# Antibody Fv mutations at the surface of a helix-turn-helix regulator

The target is a helix-turn-helix transcriptional regulator from Bacillales, possibly a single domain of it.

Target sequence: MDKKTIKCIRRAYGYTRGELAELLGVDSSTVSRWETGVYKVTRPMQQRVKETLNLTEEDLEHVQLVIMQQDILAQRFSQKSVNRKGVN

Starting Fv, numbered sequentially along each chain: VH: QVQLVQSGAEVKETGESLNISCKVSGNSLTDLALSWVRQMPGNGLEWMGRIRIGRGSTNYRPSFQGHVTISADKSTSTAYLQWRSLKASDTAMYYCARIEKVEYYDVSIPLALDIWGQGTMVTVSS VL: EIVMTQSPLTLPVTPGAPASISCRSSQSSGFPGLPTYLDWYLQKPGQSPQLLIYLTSNRASGVPDRFSGSGSGTDFTLKISRVEAEDVGVYYCMQVSSSRDFGQGTRLEIK

Predicted starting complex, target first:
């Protein structure tokens, strides 16, 4: 779970960064530092996010589809990584 | 090239059991997921469920849960669709289809059903 | 459970003419507040289905650029700018979500 994933989930719920931090029981700046890439989201914290927000595997798959489609449309990544030819 | 090869056509009677297969041939995948899709005579496509072959985890459309079993053998890259007791309404064409996955920043993202098997016709008479 | 409704169910087209197929979902699926996406499949007579469009608007490899997809929310469209004889078959939409539901199909015919 990277910075784009955390941001996408937070915005889908309509939380501010501070509201998500309070819900997770972390410092008010922690979510901002995750989303800017200053902090890495640790594996224990990834699990806490999933449990606190009751995220299913299917929810996470949908979030990843949204992120990938946005990147395809923006064409910021090589065509190799986001085409149906990603199975190699 | 990756191909999905399904087992041959089946002619059965109501109440019999059945196991049909879908084998991945060609370049194998480490994180392979397959879906089963039913097409009753003269009708459209109906998604039945999926399996992640490496994990063995399944997801069923509720209307099929309890009536069919989806399973896999990781060592042979083969998925199975099984009936304990066939009904006449099970007469249909059955397809397996691969859920394409792409690695994106260490995340495996499921895409569309990009590769389809040739189909297995199942005929159930009373 | 999401019902996918295609229109029209039968679409006779003169060769070279444009065609348009609509797909509407009964509701947006998946995580609330995120966009939903649609795949399109073609089943030619006597063949297995094949992927045409994924994630609403991306053509699968080898699909001619006369095929295009668009839409958002619950309303989606597949367009063929100039229908060719090889385009005959049944077109299915499928919502890309946890409940991978197919539409009932649109039969494209040459008149």

Every structure and binding outcome described here is a computational prediction, not a measurement.

## The heavy-chain loops CDR-H2 and CDR-H3

The first step, heavy-chain R52K, replaces a CDR-H2 arginine that forms salt bridges with target Glu57 and Glu61. Predicted affinity is much higher than for the starting design, and this variant becomes the incumbent, the best design so far. Lys52 pairs with the same glutamates, so the contacts do not explain the size of the gain. Its compact charged tip may fit them more comfortably than the broad guanidinium group of arginine.

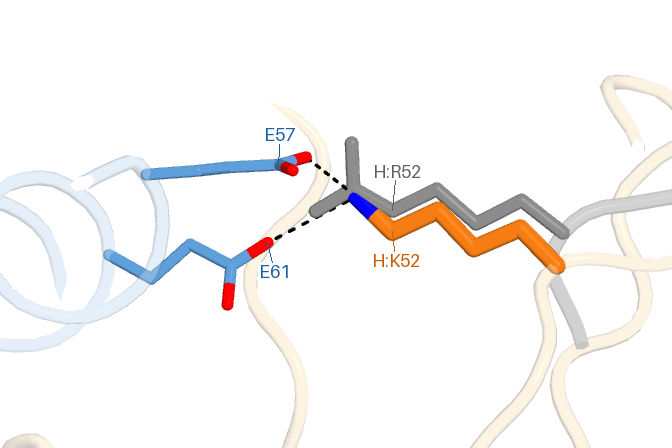
Heavy-chain R52K beside target Glu57 and Glu61, with the old side chain in gray, the new one in orange and target residues in blue. In every panel, a dashed line is a polar contact in that particular model; a bond that most other predictions lack is treated as absent in the text.

Heavy-chain Y104W changes a CDR-H3 tyrosine that lies against target Met68 and Asp71 and hydrogen-bonds to the latter. Predicted affinity is lower, so tyrosine stays. Tryptophan keeps these interactions and also reaches target Ile72, but light-chain Ser98 loses its hydrogen bond and packing with target Asp59. Accommodating the larger ring may shift the Fv at the expense of that distant contact.

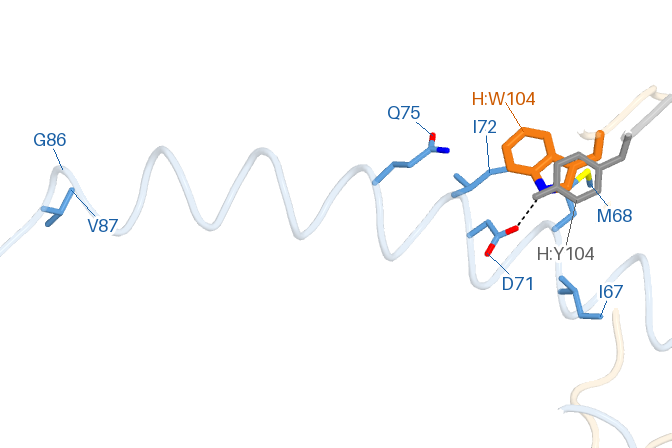
Heavy-chain Y104W with target Ile67, Met68, Asp71 and Ile72 among the surrounding residues.

## The light-chain loops and their surroundings

In CDR-L1, light-chain F31M replaces a ring that rests on target Ala12, Tyr13, Leu55, Asp59 and Val63. Predicted affinity is essentially unchanged, and the incumbent keeps phenylalanine. Methionine retains all these partners except Ala12, which suggests that this largely nonpolar patch needs hydrophobic bulk more than an aromatic ring.

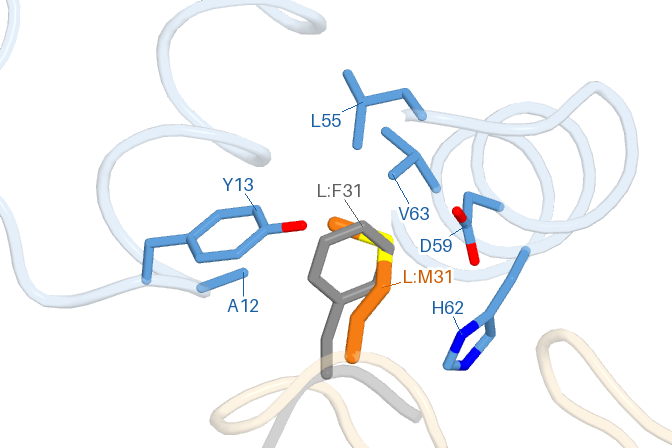
Light-chain F31M among target Ala12, Tyr13, Leu55, Asp59, His62 and Val63.

Light-chain S29E alters a serine in the same loop that only grazes target His62. The variant has lower predicted affinity and is dropped. Glutamate makes no closer contact, and the changes elsewhere are mixed: heavy-chain Leu111 gains packing with target Met68, for example, while light-chain Ser98 loses its hydrogen bond to target Asp59. Adding a negative charge near an acidic stretch of the target could be costly, though the contacts do not establish this.

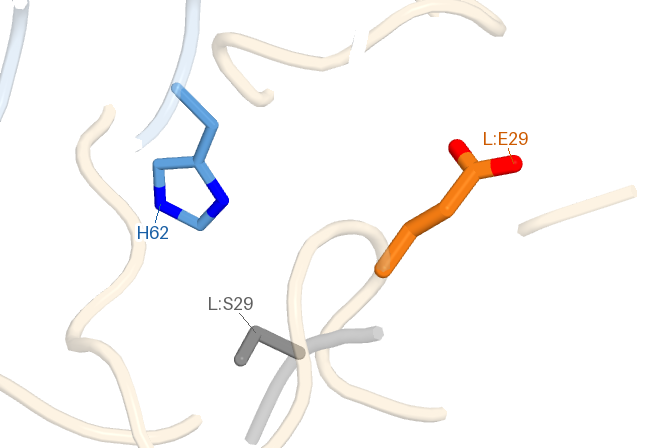
Light-chain S29E near target His62.

The next step is light-chain S97Y, at a CDR-L3 serine that sits against target His62. The predicted affinity comes out lower, and serine is retained. Tyrosine touches both His62 and Leu65 of the target, but neighboring light-chain Ser98 separates from target Asp59, and heavy-chain Asn59 no longer packs against target Glu58. The ring probably takes more room than this site can spare.

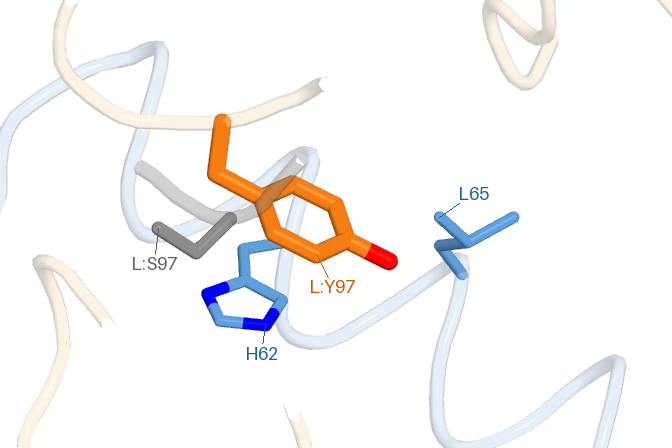
Light-chain S97Y beside target His62 and Leu65.

Heavy-chain T58A + light-chain G33N combines mutations at a CDR-H2 threonine with no persistent target contact and a CDR-L1 glycine that just brushes target Ala12. Predicted affinity is higher, and both mutations enter the incumbent. Heavy-chain Ala58 remains out of contact, whereas light-chain Asn33 packs against target Ala12 and hydrogen-bonds to the backbone of target Arg11 and Ala12. An amide is well suited to the backbone groups left exposed near the end of a helix. That is a plausible source of the gain, but neither mutation is tested alone.

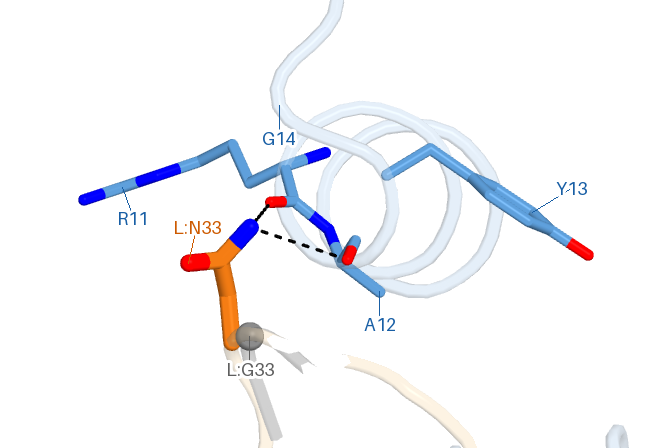
Light-chain G33N next to target Arg11, Ala12, Tyr13 and Gly14.

## The helical face around target Met68

Heavy-chain Y104H returns to the tyrosine that covers target Met68 and hydrogen-bonds to target Asp71. Against the incumbent, predicted affinity is lower, and the mutation is set aside. Histidine preserves these contacts and adds target Ile67, and new hydrogen bonds appear elsewhere, including one from heavy-chain Tyr105 to target Lys4. However, heavy-chain Arg50 and Arg55 lose salt bridges to target Glu57, and heavy-chain Lys52 loses its bridge to target Glu61. The cost seems to arise at this acidic patch more than at the mutated site.

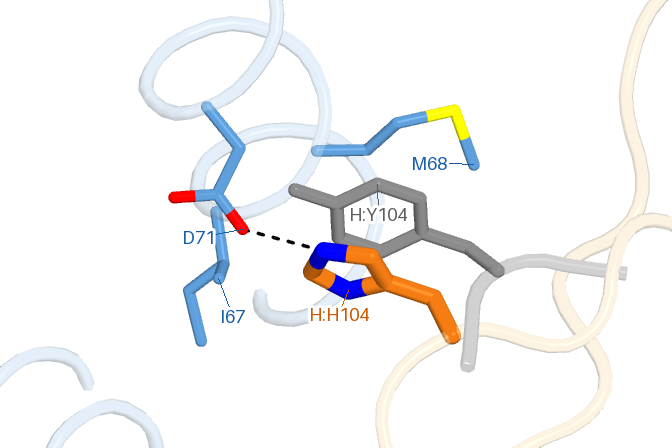
Heavy-chain Y104H with target Ile67, Met68 and Asp71.

Light-chain L55F replaces the CDR-L2 leucine that packs against target Leu65. This step yields lower predicted affinity, leaving the incumbent as it is. Phenylalanine contacts target Met68 and Gln69 instead of Leu65. Light-chain Pro32 gains contact with target Tyr13, but the salt bridge from heavy-chain Arg50 to target Glu57 disappears. The rigid ring apparently cannot reproduce the fit between the leucines.

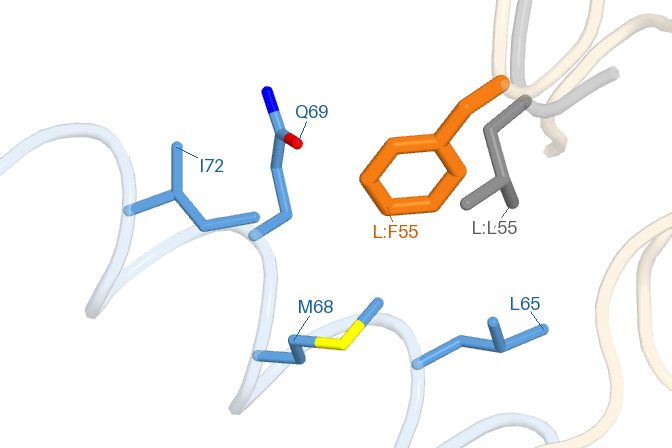
Light-chain L55F near target Leu65, Met68, Gln69 and Ile72.

Heavy-chain Y105R changes a CDR-H3 tyrosine that has no lasting contact with the target in the incumbent. The result is higher predicted affinity, and the mutation is carried forward. Arg105 forms a salt bridge with target Asp2, hydrogen-bonds to target Gln64 and packs against target Lys4 and Ile67. The gain likely reflects both parts of arginine: a long stem that can lie along the surface and a charged end that reaches polar partners.

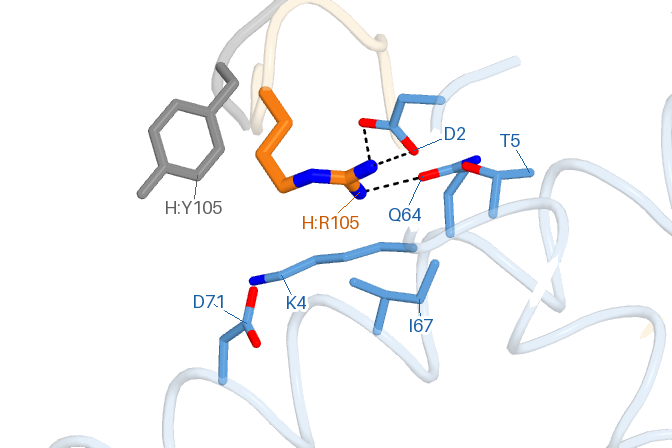
Heavy-chain Y105R among target Asp2, Lys4, Thr5, Gln64, Ile67 and Asp71.

Heavy-chain Y104F + light-chain S29R removes the hydroxyl from the tyrosine bound to target Met68 and Asp71, and replaces the serine at the fringe of target His62. Predicted affinity is lower for the pair, and neither is kept. Heavy-chain Phe104 packs against target Ile67, Met68 and Asp71 but has no hydrogen bond to Asp71. Light-chain Arg29 finds no stable partner, and light-chain Asn33 loses hydrogen bonds to the backbone of target Arg11 and Ala12. Either loss could matter, and the two mutations cannot be separated here.

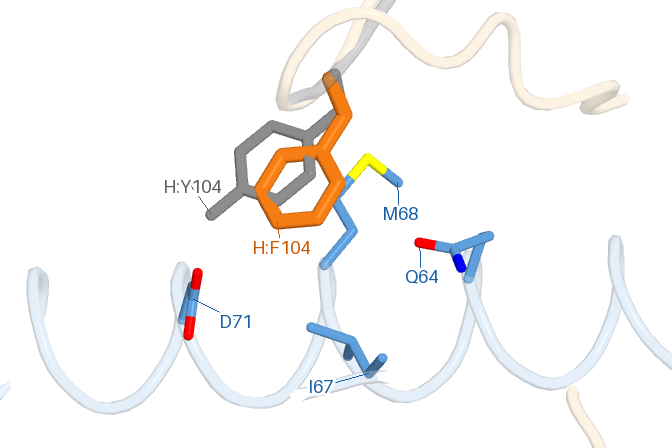
Heavy-chain Y104F with target Gln64, Ile67, Met68 and Asp71.

Heavy-chain Y104H is then applied to the incumbent that carries heavy-chain Arg105, with the tyrosine still engaging target Met68 and Asp71. Predicted affinity stays about level, and tyrosine remains. Histidine reproduces both the packing and the hydrogen bond, this time without the loss of distant salt bridges. The neighboring arginine may steady the loop, so tolerance of histidine appears to depend on context.

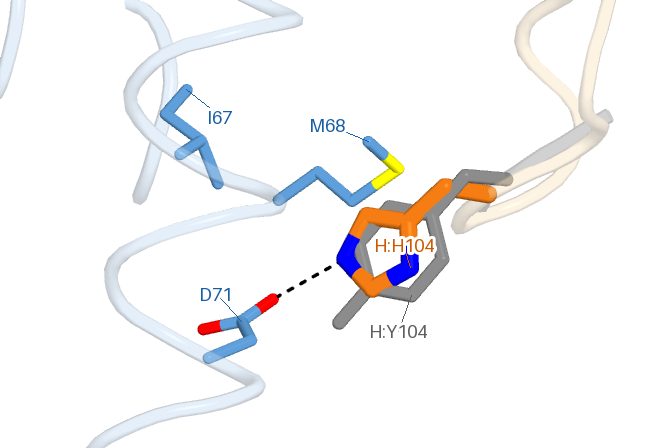
Heavy-chain Y104H beside target Ile67, Met68 and Asp71.

## CDR-H2 and the other contact loops

Heavy-chain I53V shortens a CDR-H2 isoleucine that makes no regular contact with the target. There is no appreciable change in predicted affinity, and the mutation is not adopted. Valine also stays clear of the target, so the missing methyl group probably matters little to the interface.

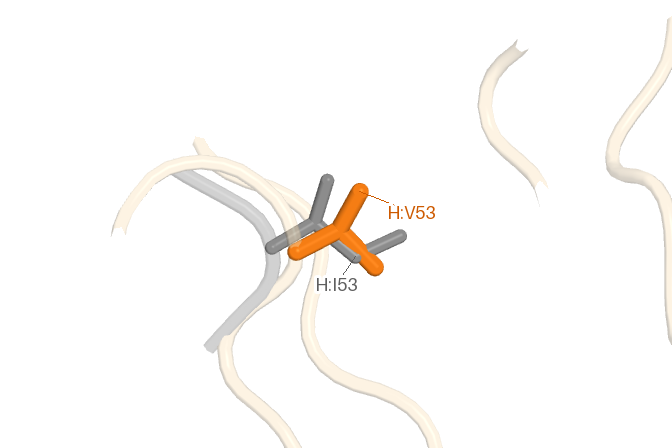
Heavy-chain I53V, with no target residue close enough to be drawn.

Heavy-chain S57T modifies another CDR-H2 residue without a consistent target partner. Predicted affinity is similar to that of the incumbent, which keeps serine. Threonine gains no contact, as might be expected of a conservative change outside the binding surface.

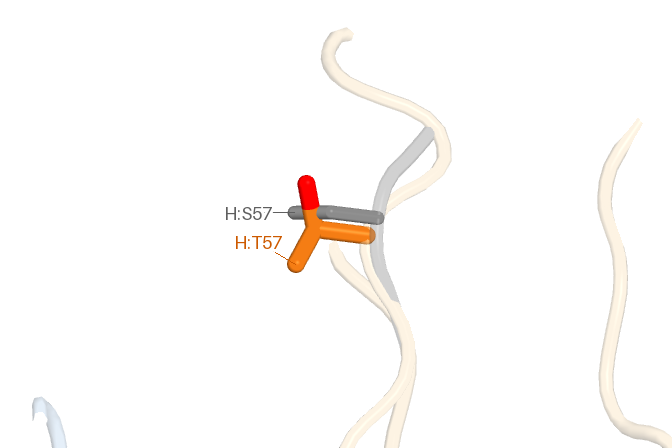
Heavy-chain S57T, with no target residue near enough to show.

Heavy-chain Y104V + light-chain F31K replaces two aromatic residues. The tyrosine engages target Met68 and Asp71, and the phenylalanine contacts target Ala12, Tyr13, Leu55, Asp59, His62 and Val63. Predicted affinity is much lower, and the pair is discarded. Heavy-chain Val104 has no sustained contact, and light-chain Lys31 retains only target Tyr13. Heavy-chain Arg105 also loses target Lys4 and Gln64, and light-chain Asn33 loses its backbone-to-backbone hydrogen bond with target Ala12. Valine is probably too short and lysine too polar for their sites, although the share of each in the loss is unknown.

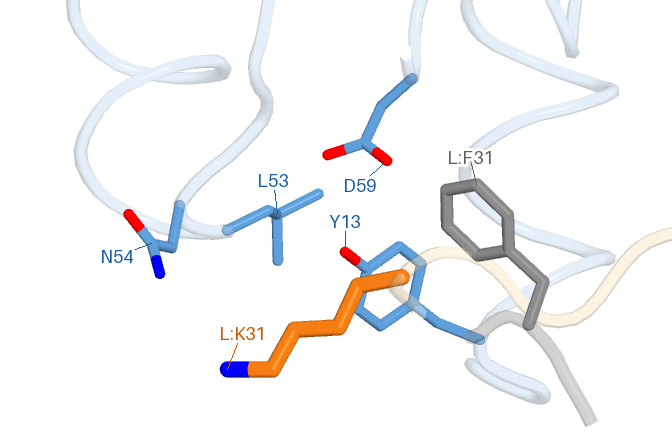
Light-chain F31K near target Tyr13, Leu53, Asn54 and Asp59, with the old binder laid onto the new pose.

Heavy-chain R55H + V107N changes a CDR-H2 arginine that forms a salt bridge with target Glu57 and a CDR-H3 valine that rests against target Gln64. Predicted affinity remains about the same, so the incumbent stands. Heavy-chain His55 falls out of contact, while heavy-chain Asn107 keeps the packing with Gln64 and adds a hydrogen bond to it. The loss and the gain may cancel, or both may be minor.

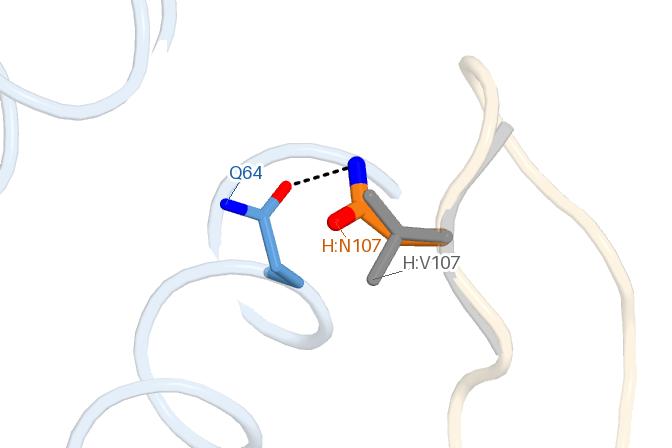
Heavy-chain V107N beside target Gln64.

## The whole interface

The best design carries heavy-chain R52K + T58A + Y105R and light-chain G33N. Its predicted affinity is much higher than that of the starting Fv, and its interface is modelled with moderate confidence.

Final sequence: VH: QVQLVQSGAEVKETGESLNISCKVSGNSLTDLALSWVRQMPGNGLEWMGRIKIGRGSANYRPSFQGHVTISADKSTSTAYLQWRSLKASDTAMYYCARIEKVEYRDVSIPLALDIWGQGTMVTVSS VL: EIVMTQSPLTLPVTPGAPASISCRSSQSSGFPNLPTYLDWYLQKPGQSPQLLIYLTSNRASGVPDRFSGSGSGTDFTLKISRVEAEDVGVYYCMQVSSSRDFGQGTRLEIK

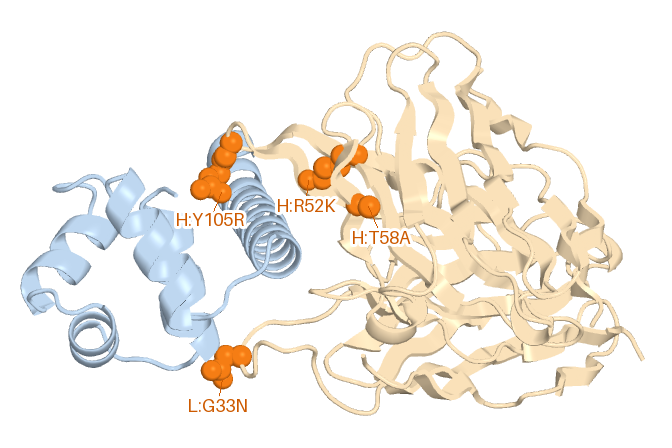
The final complex, with the target in pale blue, the binder in pale orange and side chains that differ from the start as orange spheres.

The predictions favor positive charge facing target Glu57, Glu58 and Glu61. Heavy-chain Arg50, Lys52 and Arg55 supply it, with lysine strongly preferred to arginine at position 52. Arginine is also favored at heavy-chain position 105, where it reaches target Asp2 and Gln64.

Farther along the helix that bears the glutamates, target Leu65, Val66 and Met68 are covered by heavy-chain Val102 and Ile109 and light-chain Leu34, Pro35, Tyr37 and Leu55. Heavy-chain position 104 suits a ring that both packs against Met68 and hydrogen-bonds to target Asp71: tyrosine, or histidine when Arg105 is present. Light-chain position 31 suits a large hydrophobic side chain, phenylalanine or methionine. Asparagine at light-chain position 33, tested only alongside heavy-chain Ala58, engages the target backbone at Arg11 and Ala12.

The predictions disfavor larger aromatic side chains at heavy-chain position 104 and light-chain positions 55 and 97, glutamate at light-chain position 29, and replacing heavy-chain Tyr104 and light-chain Phe31 together with a short and a charged residue. They give little reason to add a local contact if it comes at the cost of the CDR-H2 salt bridges or the hydrogen bond from light-chain Ser98 to target Asp59.